The target is a bacterial DUF5615 domain-containing protein.

Target sequence: MRFKTDENLHPELAEFLRENGHDALTVWDQGLRGRADSDLAAACRSERRAMVTLDVGFADIRTYTPKQFAGLVVLRVTNQSRQSILPVAAQILNLLKSEPLIGQLWVVEDSNVRVREG

Starting nanobody, numbered sequentially along the chain: DVQLVESGGGLVQAGGSLRLSCAASGFTIGDYVMYWGRQAPGKGREWVSGITSYEGIEAYASSVKGRFTISRDNAKNTLYLQMNNLKPEDTALYYCARRSGGYEGGRAIYYWGQGTQVTVSS

Co-folded model of the target and the binder:
């Protein structure tokens, strides 16, 4: 699957996705660091990439309608360290085996994933 | 009432092609994200493909990417799955789906069709 990870995420998240056969880019890889949220959302739509972010503003379905995206993944984790974020990434990949991400909002917490519809 | 009726399944030899159709009623197909799923004998359901309501962004499971193509015809209110280079492991009951708008146990709830059988002989 094709992903774009937010600038605030540990860079090993994108590497973990790549190691598991996914096409993952960071905003750092594309020079999008520090751009407005609307610019990042537009880039994800035009590039057909699911977004992975810590920014809870992307969970506002009135602003970012999930039906228009390849997927929106908002992480609500207590710890952003490498040791904490990689198990969360593994939960995402495990859920992808049984649930489609396209057109959906996933809110991923330390111990579970909640699927939200727009 | 939301209804999804699949057709176009059948028996085909490995390497062959089929085109599945899903006729939708009770809603406008273009307003929703639509999905194809399948269930092989003795296995759970798996997602095959999806297409978004706006701009028509498509996604595919890795096992079918490059071989299957999802599309829709909004005028006919019909979803399609073109399946090329079929393999015996593609043998399954194929069904289309739409989100119901709810979820249970942290998972999405879907309206499903009854399915159309695809059998790929070696």
């Amino acid at each position: 699957m094709r992903f774009k990870t937010d600038e605030n995420l540990h860079p090993e998240l994108a590497e973990f996705l790549r190691e598991n056969g996914h096409d993952a880019l960071t905003v750092w890889d594309q020079g999008l660091r520090g751009r407005a949220d609307s610019d990042l959302a537009a880039a994800c739509r035009s590039e057909r990439r699911a977004m992975v972010t810590l920014d809870v503003g992307f969970a506002d379905i009135r602003t970012y309608t999930p039906k228009q995206f390849a997927g929106l993944v908002v992480l609500r984790v207590t710890n952003q360290s490498r040791q904490s974020i990689l198990p969360v990434a593994a939960q995402i990949l495990n859920l992808l085996k049984s649930e489609p991400l396209i057109g959906q909002l996933w809110v991923v917490e330390d111990s579970n994933v909640r699927v939200r519809e727009g | 009432d939301v209804q999804l009726v699949e057709s176009g399944g059948g028996l085909v030899q490995a390497g062959g092609s089929l085109r599945l159709s899903c006729a939708a009623s009770g809603f406008t197909i273009g307003d929703y994200v639509m999905y194809w799923g399948r269930q092989a004998p003795g296995k759970g359901r798996e997602w095959v493909s999806g297409i978004t309501s706006y701009e028509g962004i498509e996604a595919y499971a890795s096992s079918v990417k490059g071989r299957f193509t999802i599309s829709r015809d909004n005028a006919k209110n019909t979803l399609y799955l073109q399946m090329n280079n079929l393999k015996p492991e593609d043998t399954a009951l194929y069904y289309c789906a739409r989100r119901s708008g709810g979820y249970e146990g942290g998972r999405a709830i879907y309206y499903w069709g009854q399915g159309t059988q695809v059998t790929v002989s070696s």

Every structure and every verdict on binding here is a prediction from a modeled interface, not a measurement.

## Variant 1: S53W

We begin in the binder's CDR2 with S53W, which is predicted to destabilize the complex. The serine only grazes target K67. With tryptophan there, the model cannot place the binder with confidence, so we have no new contacts to inspect, though the large ring may be hard to accommodate. The starting design remains our incumbent, the best so far.

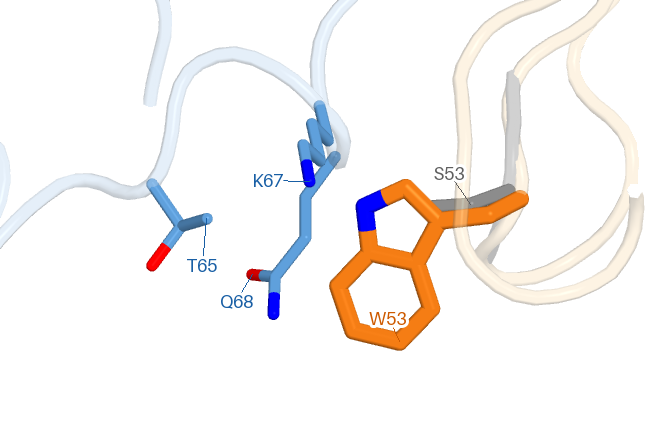
S53W beside target T65, K67 and Q68, with the old side chain in gray, the new one in orange and the target's residues in blue. Dashes in these pictures mark polar contacts in a single prediction; the description keeps to bonds found in a majority of the models.

## Variant 2: S53F

At the same position, S53F ranks worse than the incumbent. Phenylalanine is smaller than tryptophan, yet serine's light touch on target K67 again gives way to an uncertain pose. Together, the two variants suggest that this spot is ill suited to an aromatic ring.

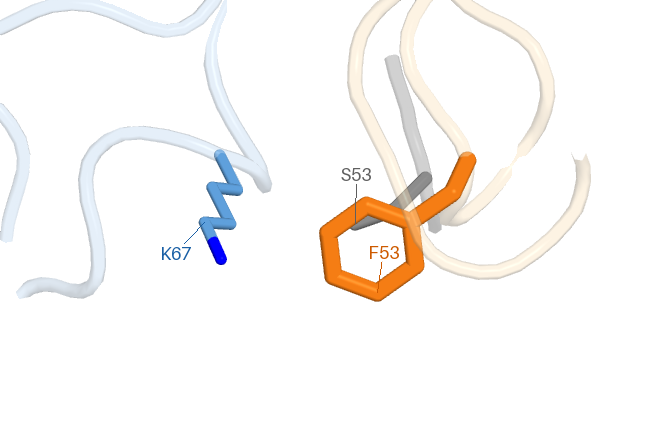
S53F beside target K67.

## Variant 3: G106D

Now we move to CDR3, where G106D is predicted to stabilize the complex. Glycine only skims the target strand at V113, R114 and V115. Aspartate hydrogen-bonds to target N112, packs against R114 and pairs its backbone with that of V115. Elsewhere, binder S53 and Y103 gain hydrogen bonds to the backbones of target K67 and E117, respectively.

A short polar side chain plausibly helps seat the loop along the strand, and giving up glycine may also limit the loop's flexibility. We carry G106D forward.

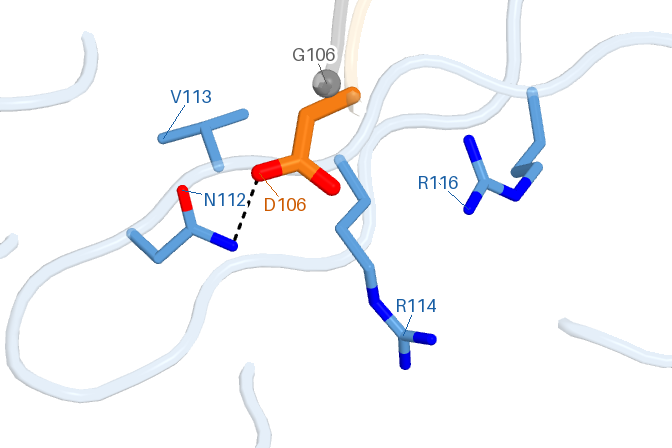
G106D with target N112, V113, R114 and R116.

## Variant 4: S53P+D106N

Combining a CDR2 and a CDR3 mutation, S53P+D106N ranks about level with the incumbent. Proline packs on target K67 but gives up serine's hydrogen bonds to that residue's backbone. Asparagine keeps the packing on target R114 and the backbone pairing with V115, while losing the bond to N112. The mutations could each be neutral or could offset one another, and neither is kept from this variant.

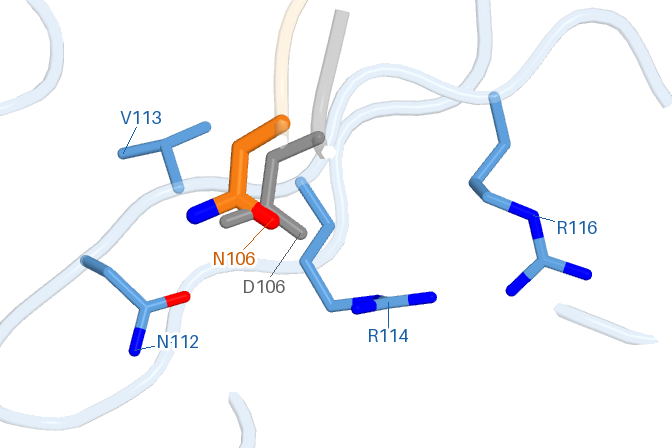
The D106N mutation with target N112, V113, R114 and R116.

## Variant 5: Y35S

In CDR1, Y35S is computed to be strongly unfavorable. Consider what the tyrosine does: it packs on target P100 and I102, and it hydrogen-bonds to Q104 and the I102 backbone. The variant has no reliable pose, but serine presumably cannot reach those partners with its hydroxyl, and it has no ring to pack. Y35 stays.

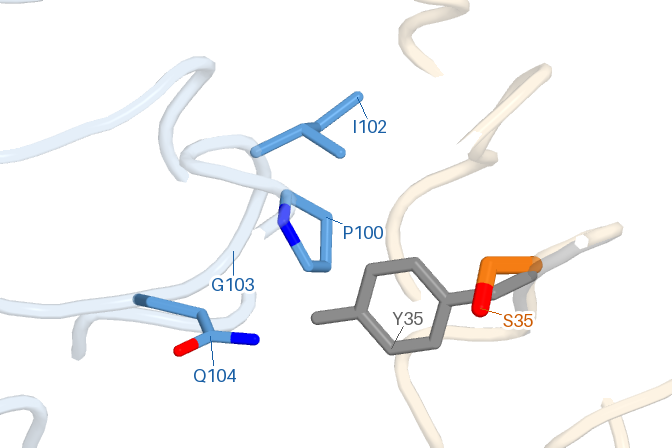
Y35S laid onto the earlier design's pose, with target P100, I102, G103 and Q104.

## Variant 6: G50L+I57L

With G50L+I57L, both in CDR2, the nanobody is far less likely to bind, by the model. In the incumbent, G50 just brushes target I102, while I57 rests against target R48, F69 and A70. Leucine might crowd the first site or fit the second poorly because it branches differently. Without a trustworthy pose or either single mutation, we cannot tell which matters.

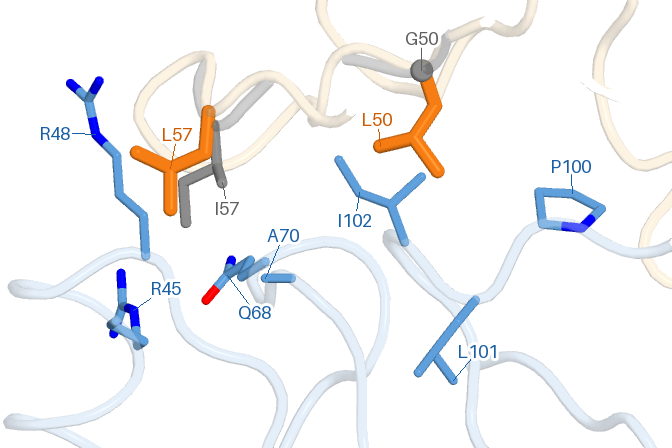
G50L+I57L overlaid on the earlier pose, with target residues including R48, A70 and I102.

## Variant 7: A59L+D106N

A59L+D106N ranks far worse than the incumbent. Binder A59, in CDR2, packs on target I102, and binder D106 lies along the target strand around R114. Where their replacements sit is unresolved. Since D106N is tolerated alongside S53P, suspicion falls on leucine being too bulky beside I102, although this pair does not isolate it.

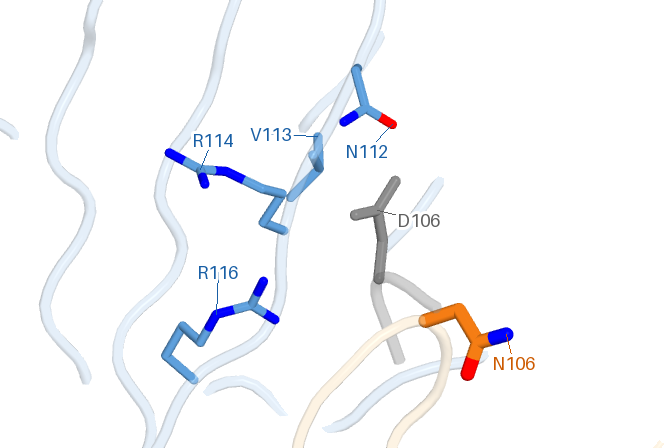
D106N overlaid on the earlier pose, with target N112, V113, R114 and R116.

## Variant 8: R99T

Back in CDR3, R99T is computed to be unfavorable. The binder's arginine packs against target E117 and forms a salt bridge with it. Threonine cannot supply that charge pairing, but the model settles on no dependable arrangement, so we cannot say that the missing charge is the cause. The incumbent stands.

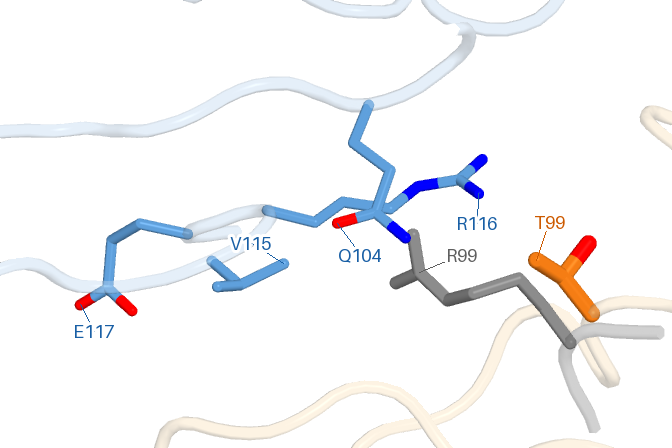
R99T with target Q104, V115, R116 and E117.

## Variant 9: V33Y

The CDR1 mutation V33Y is predicted to destabilize the complex severely. Valine nestles against target K67 and G103. Because glycine has no side chain, packing on it means lying close to the target's backbone, and a tyrosine probably needs more room than that allows. This remains an inference, as the variant cannot be placed reliably. We keep valine.

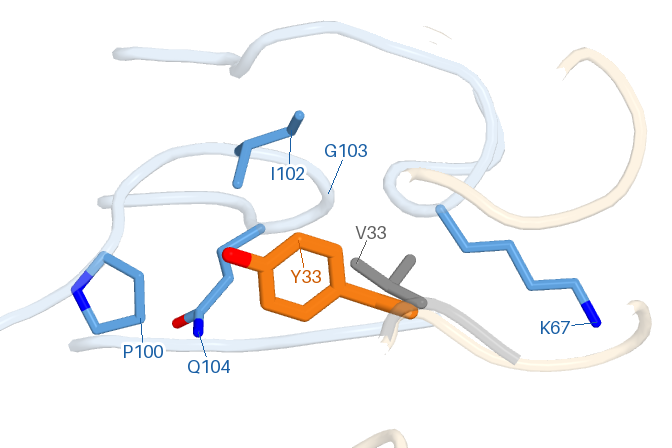
V33Y laid onto the earlier pose, with target K67, P100, I102, G103 and Q104.

## Variant 10: R99L

R99L leaves the predicted stability essentially unchanged. Leucine loses the salt bridge to target E117 but still packs on it, and also packs on target Q104. The backbone of binder G101 gains a hydrogen bond to E117, while binder R107 stops packing on target E99. So the salt bridge appears dispensable when other contacts compensate. A tie leaves the incumbent in place.

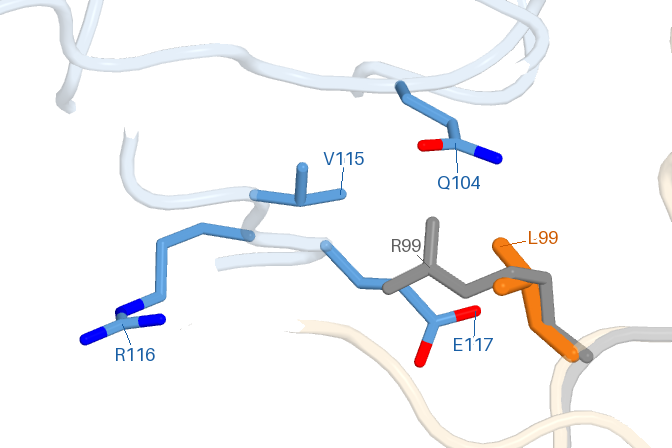
R99L with target Q104, V115, R116 and E117.

## Variant 11: R107T

Further along CDR3, R107T makes binding less likely, by the model. Arginine stretches across target L95 and E99 and hydrogen-bonds to the backbone of V113. Threonine is probably too short to span those sites, though its pose is too uncertain to show this. We retain R107.

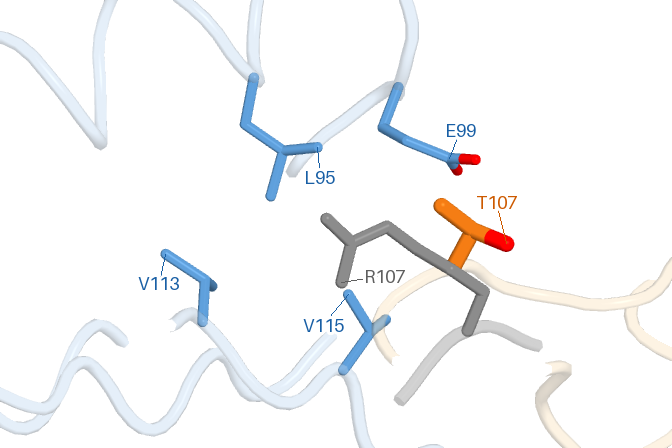
R107T with target L95, E99, V113 and V115.

## Variant 12: S53P+R99T

Two mutations we have already met come together in S53P+R99T, and the pair is computed to be favorable. Proline trades serine's hydrogen bonds to target K67 for packing, and binder D31 also loses its backbone bond to K67. Threonine packs on target E117, with a hydrogen bond in place of the salt bridge. Meanwhile, the backbones of binder G56 and G101 gain hydrogen bonds to target R48 and E117, respectively.

Remember that R99T alone ranks worse against this same incumbent, so its effect depends on its company. Perhaps proline stiffens CDR2 in a way that suits the altered CDR3, but the contacts do not establish how. Both mutations go forward.

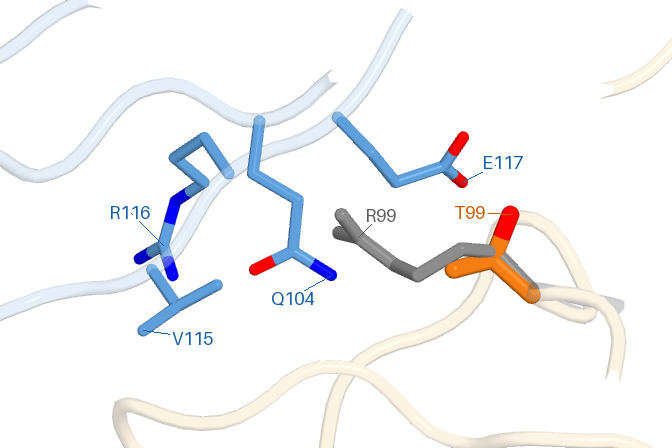
The R99T mutation of the pair, with target Q104, V115, R116 and E117.

## Variant 13: G50L+T52V

G50L+T52V, within CDR2, is computed to be highly unfavorable. Binder G50 sits at the fringe of target I102, and binder T52 packs on target K67 and I102. The variant yields no convincing pose. Valine keeps threonine's shape but drops its hydroxyl, whereas leucine adds considerable bulk. Both variants containing G50L fare badly, which points toward crowding at position 50 without proving it. We keep neither mutation.

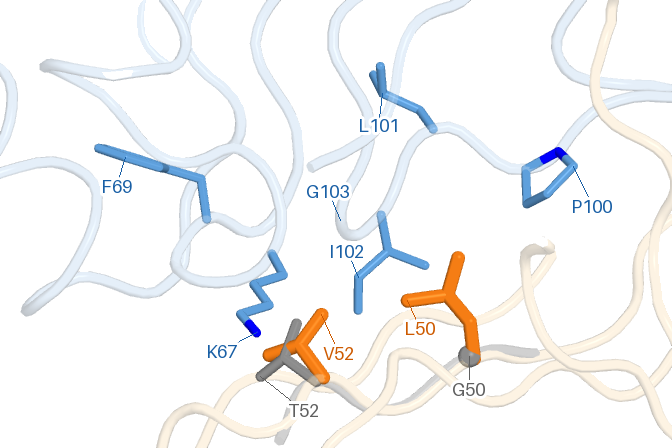
G50L+T52V overlaid on the earlier pose, with target residues including K67, P100 and I102.

## Variant 14: R107K

In CDR3, R107K ranks worse than the incumbent. Lysine keeps the positive charge, yet it scarcely meets target E99 and loses both the packing on L95 and the hydrogen bond to the V113 backbone. Next door, binder D106 loses its bond to target N112. Taken with the threonine result, this suggests that the site needs arginine's reach and its broad hydrogen-bonding tip. Arginine stays.

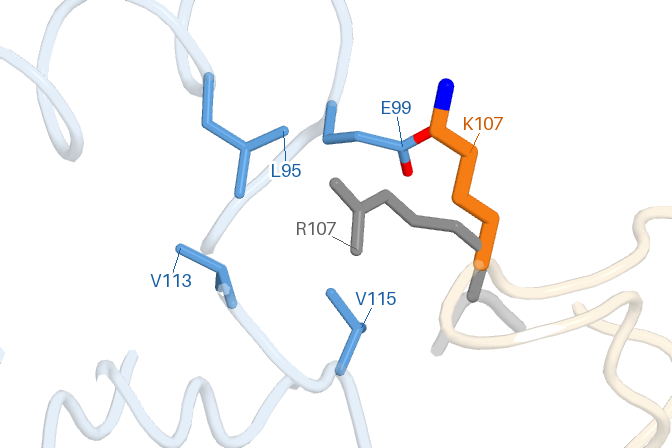
R107K with target L95, E99, V113 and V115.

## Variant 15: A108P

One residue along, A108P is predicted to stabilize the complex. Alanine makes only glancing contact with target V115. Proline packs against it, and binder R107 now does too. The nonpolar ring is a natural partner for valine, and its restricted backbone may help hold CDR3 against the strand. A108P joins the incumbent.

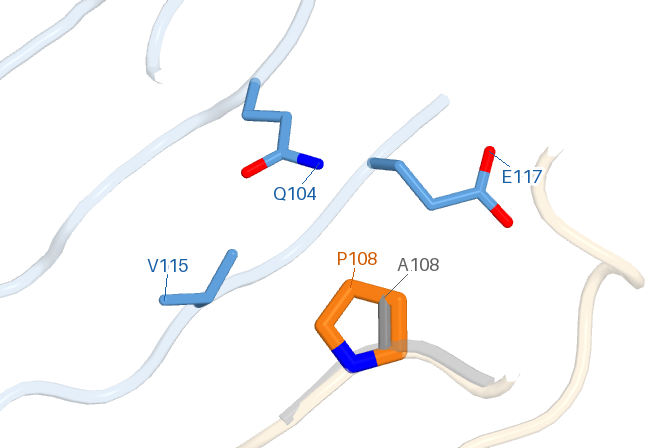
A108P with target Q104, V115 and E117.

## Variant 16: D106N

On its own, D106N is computed to be about neutral. Asparagine reproduces the aspartate's contacts in CDR3: the hydrogen bond to target N112, the packing on R114 and the backbone pairing with V115. Despite the nearby arginine, then, size and polarity seem to matter more here than negative charge. The incumbent keeps D106.

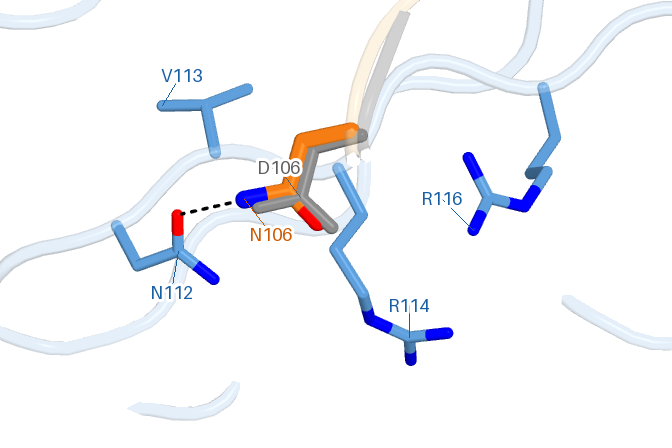
D106N with target N112, V113, R114 and R116.

## Variant 17: G56W+T99Q

Changing CDR2 and CDR3 with G56W+T99Q gives a design that is less likely to bind, by the model. Glycine's backbone hydrogen bond to target R48 disappears, and tryptophan hardly engages that residue. Glutamine still packs on target E117 but lacks threonine's hydrogen bond. Binder Y54 gains packing on target Q68, while binder Y103 loses its packing on E117. The lost hydrogen bonds may explain the result, but we cannot divide the blame, and neither mutation is kept.

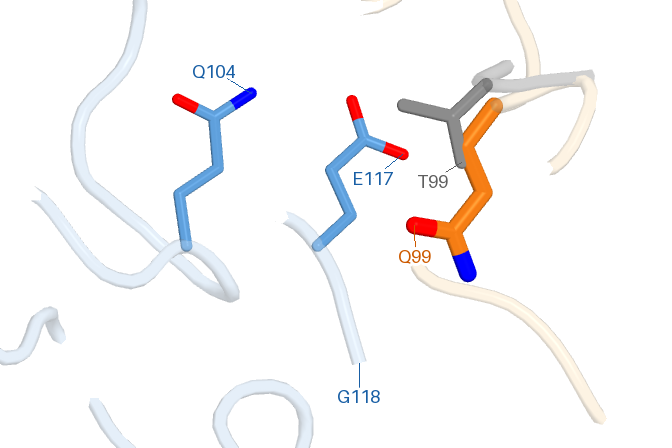
The T99Q mutation with target Q104, E117 and G118.

## What this target wants

The best design overall carries S53P+R99T+G106D+A108P. It ranks far better than the start, and its predicted interface is moderately confident.

Its sequence: DVQLVESGGGLVQAGGSLRLSCAASGFTIGDYVMYWGRQAPGKGREWVSGITPYEGIEAYASSVKGRFTISRDNAKNTLYLQMNNLKPEDTALYYCARTSGGYEGDRPIYYWGQGTQVTVSS

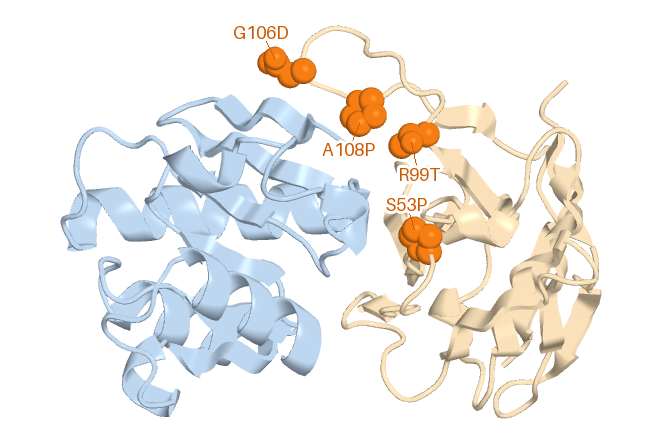
The whole final complex, with the target in pale blue, the binder in pale orange and the side chains that differ from the start as orange spheres.

Around the target loop from E99 to G103, the predictions favor aromatic packing flanked by small residues. Binder Y35 supplies both a ring and a hydrogen bond, and framework W47, never varied here, packs alongside. Binder V33, G50, T52 and A59 appear best left compact, although only V33 is tested alone.

Toward target K67 and R48, the predictions favor proline at binder position 53 when threonine occupies 99. Binder G56 contributes a backbone hydrogen bond to R48, and I57 packs on target R48, F69 and A70.

Along target N112 to E117, they favor a closely fitted CDR3: a short polar aspartate or asparagine at 106, arginine at 107 and proline at 108. Binder T99 and Y103 engage target E117, and binder Y110 hydrogen-bonds to target E99 and Q104.

They disfavor aromatic rings at binder positions 33 and 53, trimming Y35 to serine, replacing R107 even with lysine, and probably any added bulk beside target I102. Across these variants, what the predictions favor is shape and well-placed hydrogen bonds more than charge alone.